Interviewer: What surface of the target does this antibody Fv cover?

Designer: A patch of helices and proline-rich loops on dethiobiotin synthetase from Cyanophyceae, with both nonpolar and charged side chains. Every structure and binding outcome here is computed, not measured.

Interviewer: The target sequence is: MNYDTARKVLIDQAITNLDNPDALLTRMQQGKPPVPGQITSILLALKVAFEALKEATTLDRELTYALYLLSLRTQQLFAIGRKNGIDWPPLFKEDLLRISAACESIFSGTWQNS

The starting heavy and light chains are: VH: QVQLQQSGPRLVRPSQTLSLTCAISGDSVSSSSSAWSWIRQSPSRGLEWLGRTIYYQEWWDDYAVSVKSRITVNPDTSRNQFTLQLNSVTPEDTALYYCARSEIYSGRIDNYFDYWGQGTLVTVSS VL: QSALTQPASVSGSPGQSITISCTGTSSDPAGLDLVSWYQQHPDKAPKVLLYEATKRPSGVSSRFSGSKSGNTASLTISGLQAEDQADYHCSSVQIDGSIVFGGGTKLTVL

Computed backbone of the complex, before any changes:
Amino acid sequence: MNYDTARKVLIDQAITNLDNPDALLTRMQQGKPPVPGQITSILLALKVAFEALKEATTLDRELTYALYLLSLRTQQLFAIGRKNGIDWPPLFKEDLLRISAACESIFSGTWQNS
Amino acid sequence: QVQLQQSGPRLVRPSQTLSLTCAISGDSVSSSSSAWSWIRQSPSRGLEWLGRTIYYQEWWDDYAVSVKSRITVNPDTSRNQFTLQLNSVTPEDTALYYCARSEIYSGRIDNYFDYWGQGTLVTVSS
Amino acid sequence: QSALTQPASVSGSPGQSITISCTGTSSDPAGLDLVSWYQQHPDKAPKVLLYEATKRPSGVSSRFSGSKSGNTASLTISGLQAEDQADYHCSSVQIDGSIVFGGGTKLTVL
């Protein structure tokens, strides 16, 4: 698995740009559910990034920002959407918690998975 | 019980379009819990996933990079079926073609193909 | 050029246990959590034996079990029987959502 590919996926899903109108963060800001297969792709990319970075002592700024958005901003957007009447898909909160745990694993260098 | 029944021609000339149909019973092609794939098998490449169509609030498709420029997978809700179109075929496209179903849950797509068609051997030759 | 490497063939005698490996390449080590295994008899469509590396669908014998370690998933068949003679395929999900299959393993029951 190529780290550069995983990094690009994570950044593209988190950081808003004109070339990815279906990015997870963009869709959540619009109250839309994830695209089919999108959560799987993000979780796989997080696992690849963890394996590549687990012994590193630094993280690049752009990836770090993407991880912040995926782990925390998605939780905020989920809560805001629910309060505003958005009917998120079943198990979507559990998926966001899995994403957050994977991001924490990258920051700590220890995979938090049972 | 879900069943997938394939139909279509078994011989196609090079440069033409390969077209196959998969009729579904026991489920709906527009079910938001199902993904509908085409997979082929040949001695030289083994099993090879080609692409899929999915209905989830709107229609989505995903294609393997190796065929992306030539493939279309089309749902037909009125007949409860989906089709494979593979353009500009060569003898390397000779294979046993299967349609298959997999589940979608929680925004995930599983490679758990629980129902398969009977298979259609397609030969590409002059 | 499969992203998943399987041995071309394995053999065993009735009653023995055998193991078939499925090793990821540099392009898909994380996908081993989502490995599925298929049994295919001659002239038949593949039939799923395991999904998510270790889970068994209803109706699949407990003689089929799965494991993963590092970059390798494994299918183990215990109490080998004549009817287990077949081709076995592993598959995984890539980051872009595409599906890949291993090259397949022909199991011969001696």

Numbering runs sequentially along each chain. Each mutant builds on the incumbent, the best design so far. Say what heavy G107E does to the interaction with the target.

Designer: It is predicted to loosen the interaction greatly. Heavy G107, in CDR-H3, makes a backbone-to-backbone hydrogen bond with target G37. With glutamate, no reliable pose emerges. A negative charge may be unwelcome near the target's prolines and D95, but that is an inference.

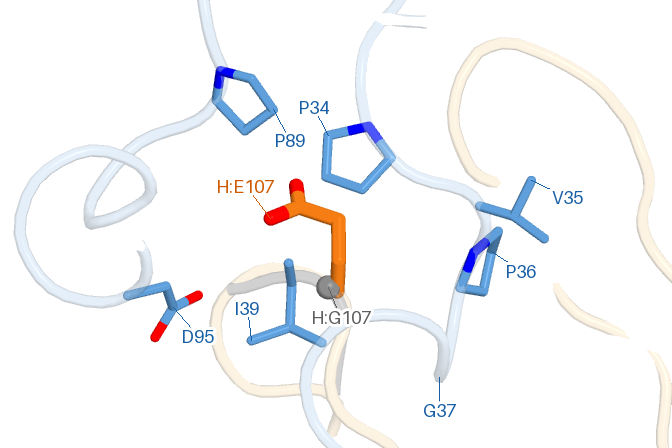
Heavy G107E near target P36, G37, P89 and D95, with the old side chain gray, the new one orange and target residues blue. Each close-up shows one of several predicted models, with close polar atoms joined by dashes; the discussion ignores those that don't recur across predictions.

Interviewer: Heavy I109L: good idea or bad idea for binding?

Designer: Neither, really. Predicted binding holds steady. Both side chains rest against target P36 and G37 from CDR-H3. Leucine adds a backbone hydrogen bond to target T40, while heavy Y105 reaches target L91 and heavy S106 bonds to the backbone of target P90. These additions bring no clear benefit, so isoleucine stays.

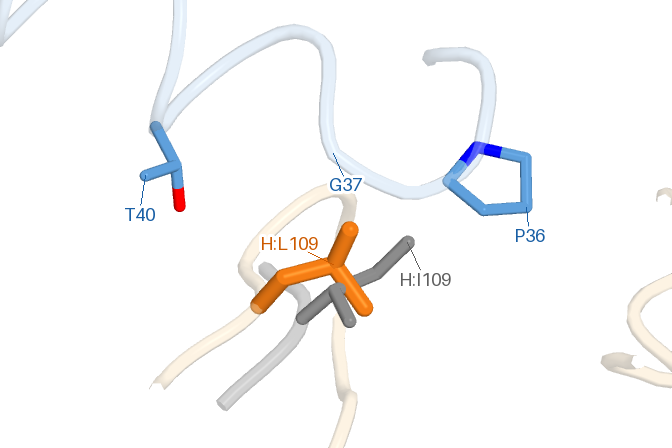
Heavy I109L beside target P36, G37 and T40.

Interviewer: True or false: heavy W60N strengthens binding.

Designer: False; modelled binding gets weaker. This CDR-H2 tryptophan covers target V35 and P36, whereas asparagine reaches only P36. Contacts gained elsewhere, including light P29 against target E51, do not compensate. A small polar group probably covers this nonpolar stretch less well than a broad ring.

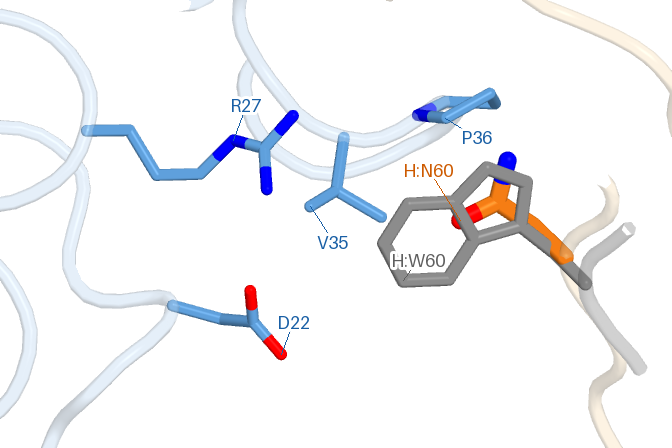
Heavy W60N with target D22, R27, V35 and P36.

Interviewer: What is the net effect on binding when the incumbent takes heavy G107D?

Designer: A large predicted loss. Glycine's bond to target G37 gives way to a complex too uncertain to interpret. Aspartate is shorter than glutamate yet also fares badly, which suggests that their shared charge is the trouble.

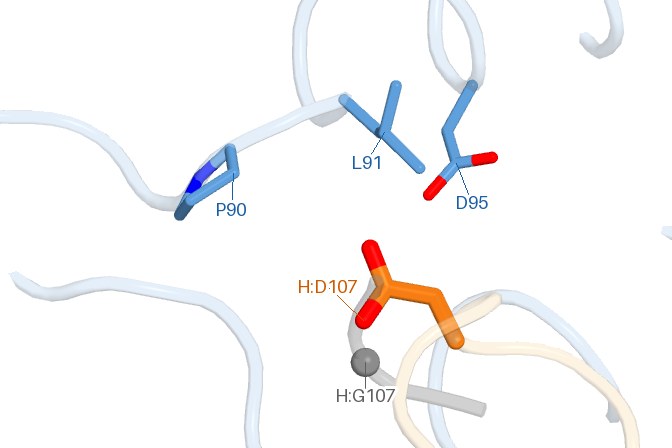
Heavy G107D near target P90, L91 and D95.

Interviewer: Say what light D33Y does to the interaction.

Designer: It loosens the modelled interaction. The CDR-L1 aspartate only grazes target K47, while tyrosine lies against target T40 and L44. Other contacts shift too: light A30 meets target V48, and heavy Y56 trades target P36 for P89. That trade might be costly, but the contacts do not settle the cause.

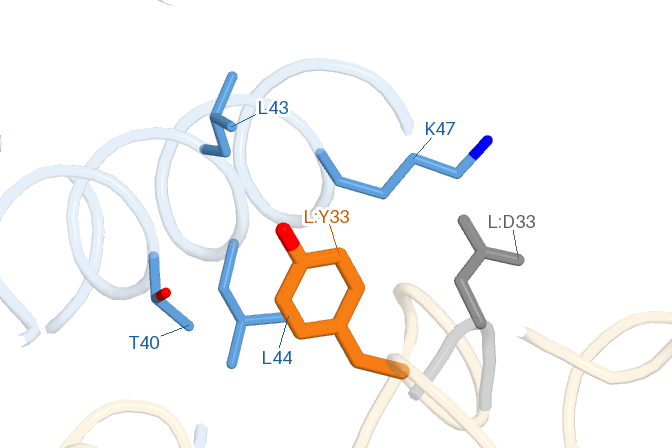
Light D33Y with target T40, L43, L44 and K47.

Interviewer: Heavy G107L: good idea or bad idea?

Designer: Good idea; predicted affinity rises sharply, and this mutant becomes the incumbent. Leucine keeps glycine's backbone bond with target G37 and adds packing against target P34, P36 and P89. So there is room for a side chain here. Proline rings offer hydrocarbon surface, which plausibly explains why leucine suits a site where both acids fare poorly.

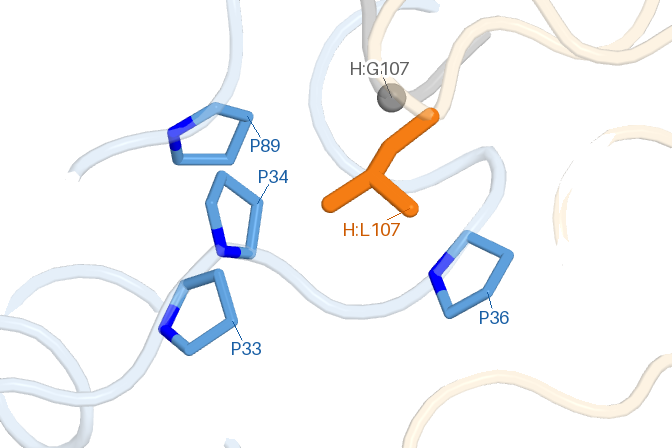
Heavy G107L among target P33, P34, P36 and P89.

Interviewer: True or false: light I95L strengthens binding.

Designer: False; computed binding gets much weaker. This CDR-L3 isoleucine sits against target V9, L44 and A45, with a backbone hydrogen bond to target S41. Leucine keeps most of that but loses V9, touching target M1, T5 and A6 instead. The two isomers branch at different carbons, and isoleucine's shape may fit these helices better.

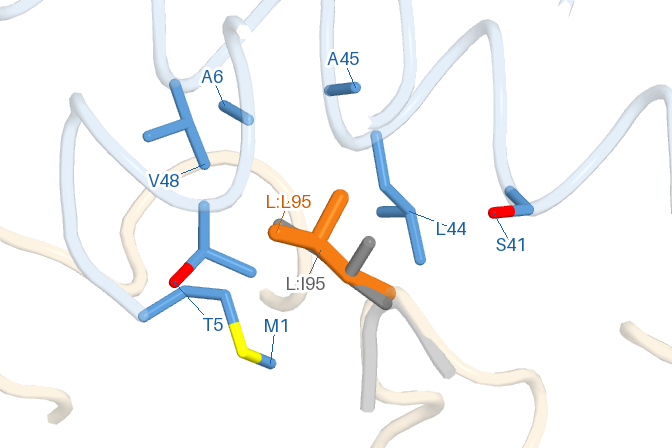
Light I95L with target M1, T5, A6, S41, L44 and A45.

Interviewer: What is the net effect of the heavy R108N substitution?

Designer: A large net loss in predicted binding. The CDR-H3 arginine forms a salt bridge with target D95, despite lying near the positive target R98. Asparagine instead touches target I39 and hydrogen-bonds to target T40. Those neutral contacts apparently cannot replace the charge pair.

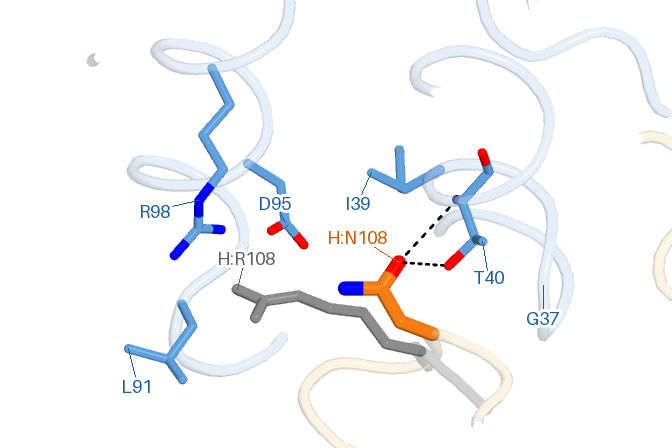
Heavy R108N with target I39, T40, D95 and R98.

Interviewer: Say what heavy Q57F does to the interaction.

Designer: It is expected to loosen it. Glutamine and phenylalanine both lean on target P33 from CDR-H2, so the ring finds no new partner, and heavy L107 loses contact with target P36. The extra bulk may disturb neighboring packing.

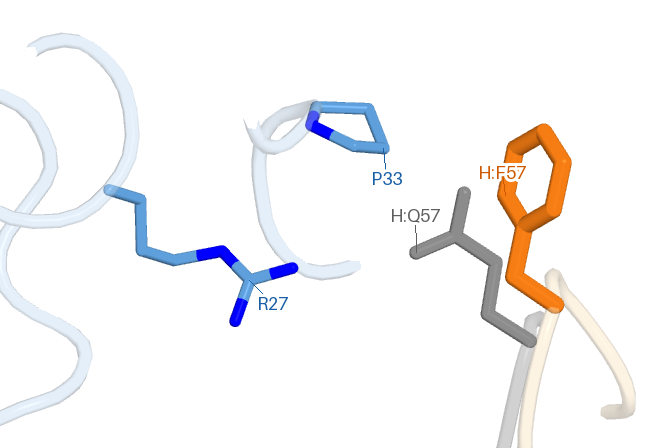
Heavy Q57F beside target R27 and P33.

Interviewer: Is heavy W60Y a good or bad idea for binding?

Designer: Neither; computed binding is about level, and tryptophan stays. In the incumbent it touches target D22, V35 and P36. Tyrosine keeps V35 and P36, and exchanges the D22 contact for a hydrogen bond to target R27. Set beside the asparagine result, this suggests that either aromatic ring supplies enough coverage.

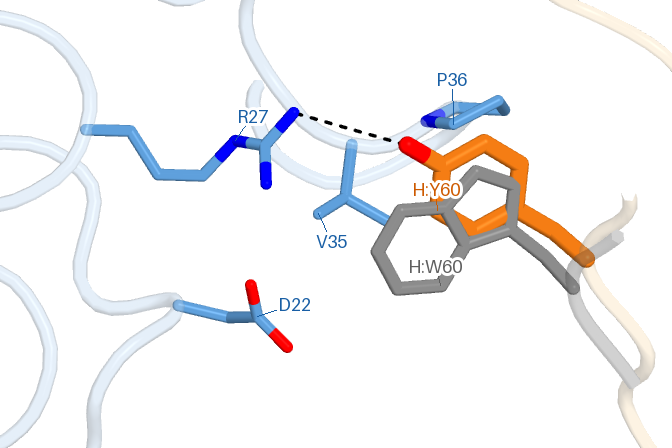
Heavy W60Y with target D22, R27, V35 and P36.

Interviewer: True or false: light G97L strengthens binding.

Designer: True, predicted binding improves greatly. The CDR-L3 glycine hardly reaches target S41, whereas leucine settles against target G37, T40 and S41, where a loop runs into a helix. It probably fills space that glycine leaves empty. The new incumbent carries this substitution together with heavy G107L.

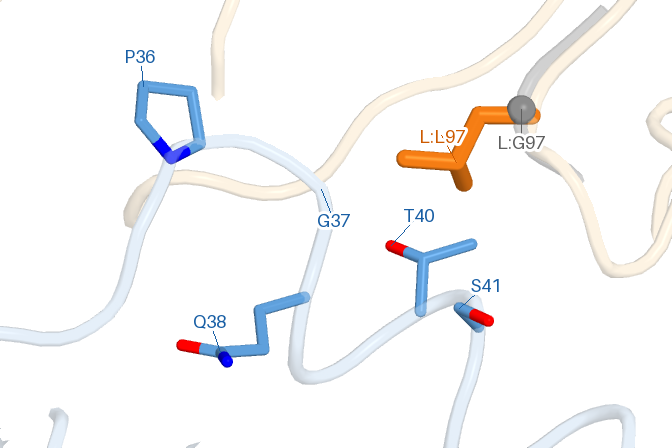
Light G97L beside target G37, T40 and S41.

Interviewer: What is the net effect when the incumbent takes light S26K?

Designer: No net effect on predicted binding. Neither serine nor lysine makes lasting contact with the target from this CDR-L1 position, so the added charge seems to have no partner. Serine stays.

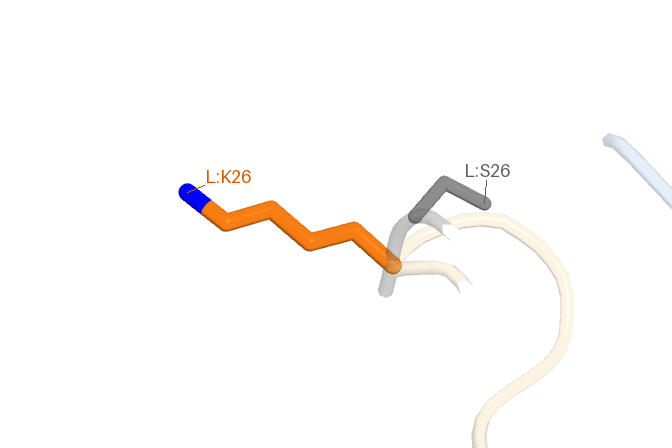
Light S26K, with the old binder laid onto the new pose and no target residue near enough to draw.

Interviewer: Say what heavy Y56I does to the interaction.

Designer: It loosens the computed interaction severely. The CDR-H2 tyrosine lies across target P33 and P36. With isoleucine, the antibody adopts a different pose, and this residue meets target G37 and T40. Aromatic rings stack well on prolines, so tyrosine may help set the antibody's orientation.

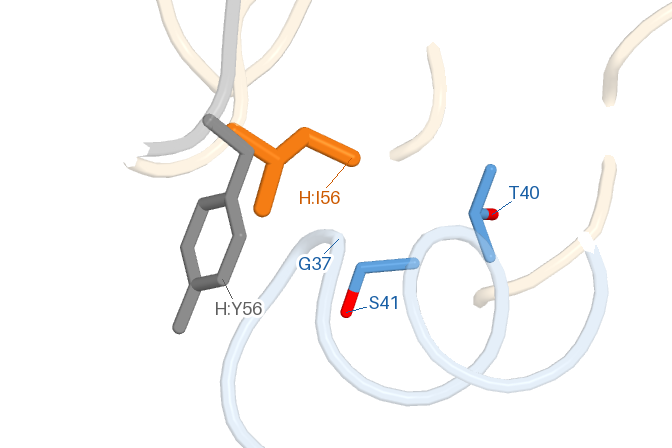
Heavy Y56I near target G37, T40 and S41, with the old binder laid onto the new pose.

Interviewer: Light I95L again, now alongside light L97: good idea or bad idea?

Designer: Bad idea; predicted binding drops, though less steeply than before. Leucine again gives up target V9 and picks up target M1 and T5, while heavy W60 loses target D22. Seeing V9 lost in both backgrounds supports the idea that isoleucine's shape matters.

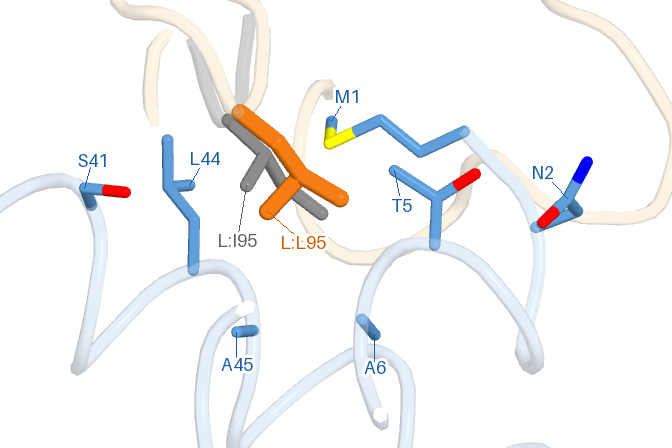
Light I95L with target M1, T5, A6, L44 and A45.

Interviewer: True or false: heavy S106G strengthens binding.

Designer: False; modelled binding is essentially unchanged. The CDR-H3 serine hydrogen-bonds to the backbone of target P90 and rests on target L91. Glycine merely brushes that region, and heavy W60 loses target D22. Those contacts appear dispensable, but with no gain, the incumbent stands.

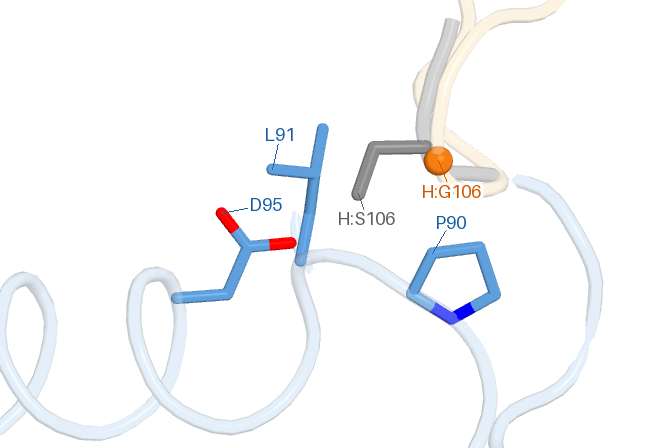
Heavy S106G near target P90, L91 and D95.

Interviewer: Which design comes out best overall?

Designer: The one carrying heavy G107L and light G97L. It is predicted to bind far better than the start, with a confidently modelled interface.

Its sequences are: VH: QVQLQQSGPRLVRPSQTLSLTCAISGDSVSSSSSAWSWIRQSPSRGLEWLGRTIYYQEWWDDYAVSVKSRITVNPDTSRNQFTLQLNSVTPEDTALYYCARSEIYSLRIDNYFDYWGQGTLVTVSS VL: QSALTQPASVSGSPGQSITISCTGTSSDPAGLDLVSWYQQHPDKAPKVLLYEATKRPSGVSSRFSGSKSGNTASLTISGLQAEDQADYHCSSVQIDLSIVFGGGTKLTVL

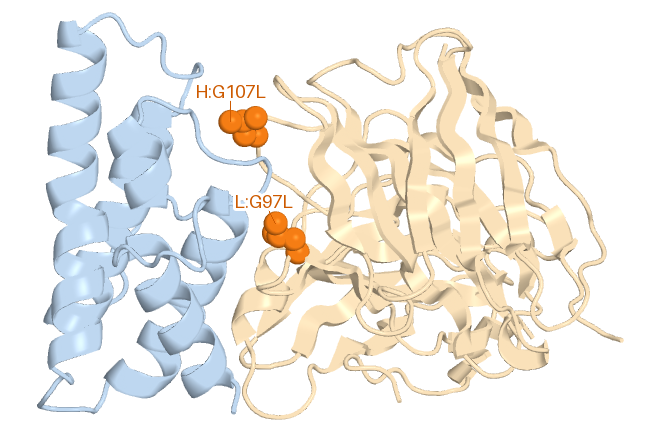
The whole final complex, with the target pale blue, the binder pale orange, and the heavy L107 and light L97 side chains as orange spheres.

Interviewer: What does this target want from a binder?

Designer: The predictions favor nonpolar bulk where glycine leaves room: leucine at heavy 107 against target P34, P36 and P89, with the backbone bond to G37 intact, and leucine at light 97 against target G37, T40 and S41. They favor aromatic cover for the proline-rich loop, from tyrosine at heavy 56 and tryptophan or tyrosine at heavy 60. They also favor keeping heavy R108 paired with target D95, and light I95 against target V9, L44 and A45.

They disfavor acids at heavy 107, asparagine at heavy 60 or 108, isoleucine at heavy 56, leucine at light 95, and the aromatic substitutions at heavy 57 and light 33. Heavy 106, heavy 109 and light 26 tolerate the substitutions tried. Extra contacts alone do not ensure better predicted binding: the gains come where a side chain fills open space while the existing interactions stay in place.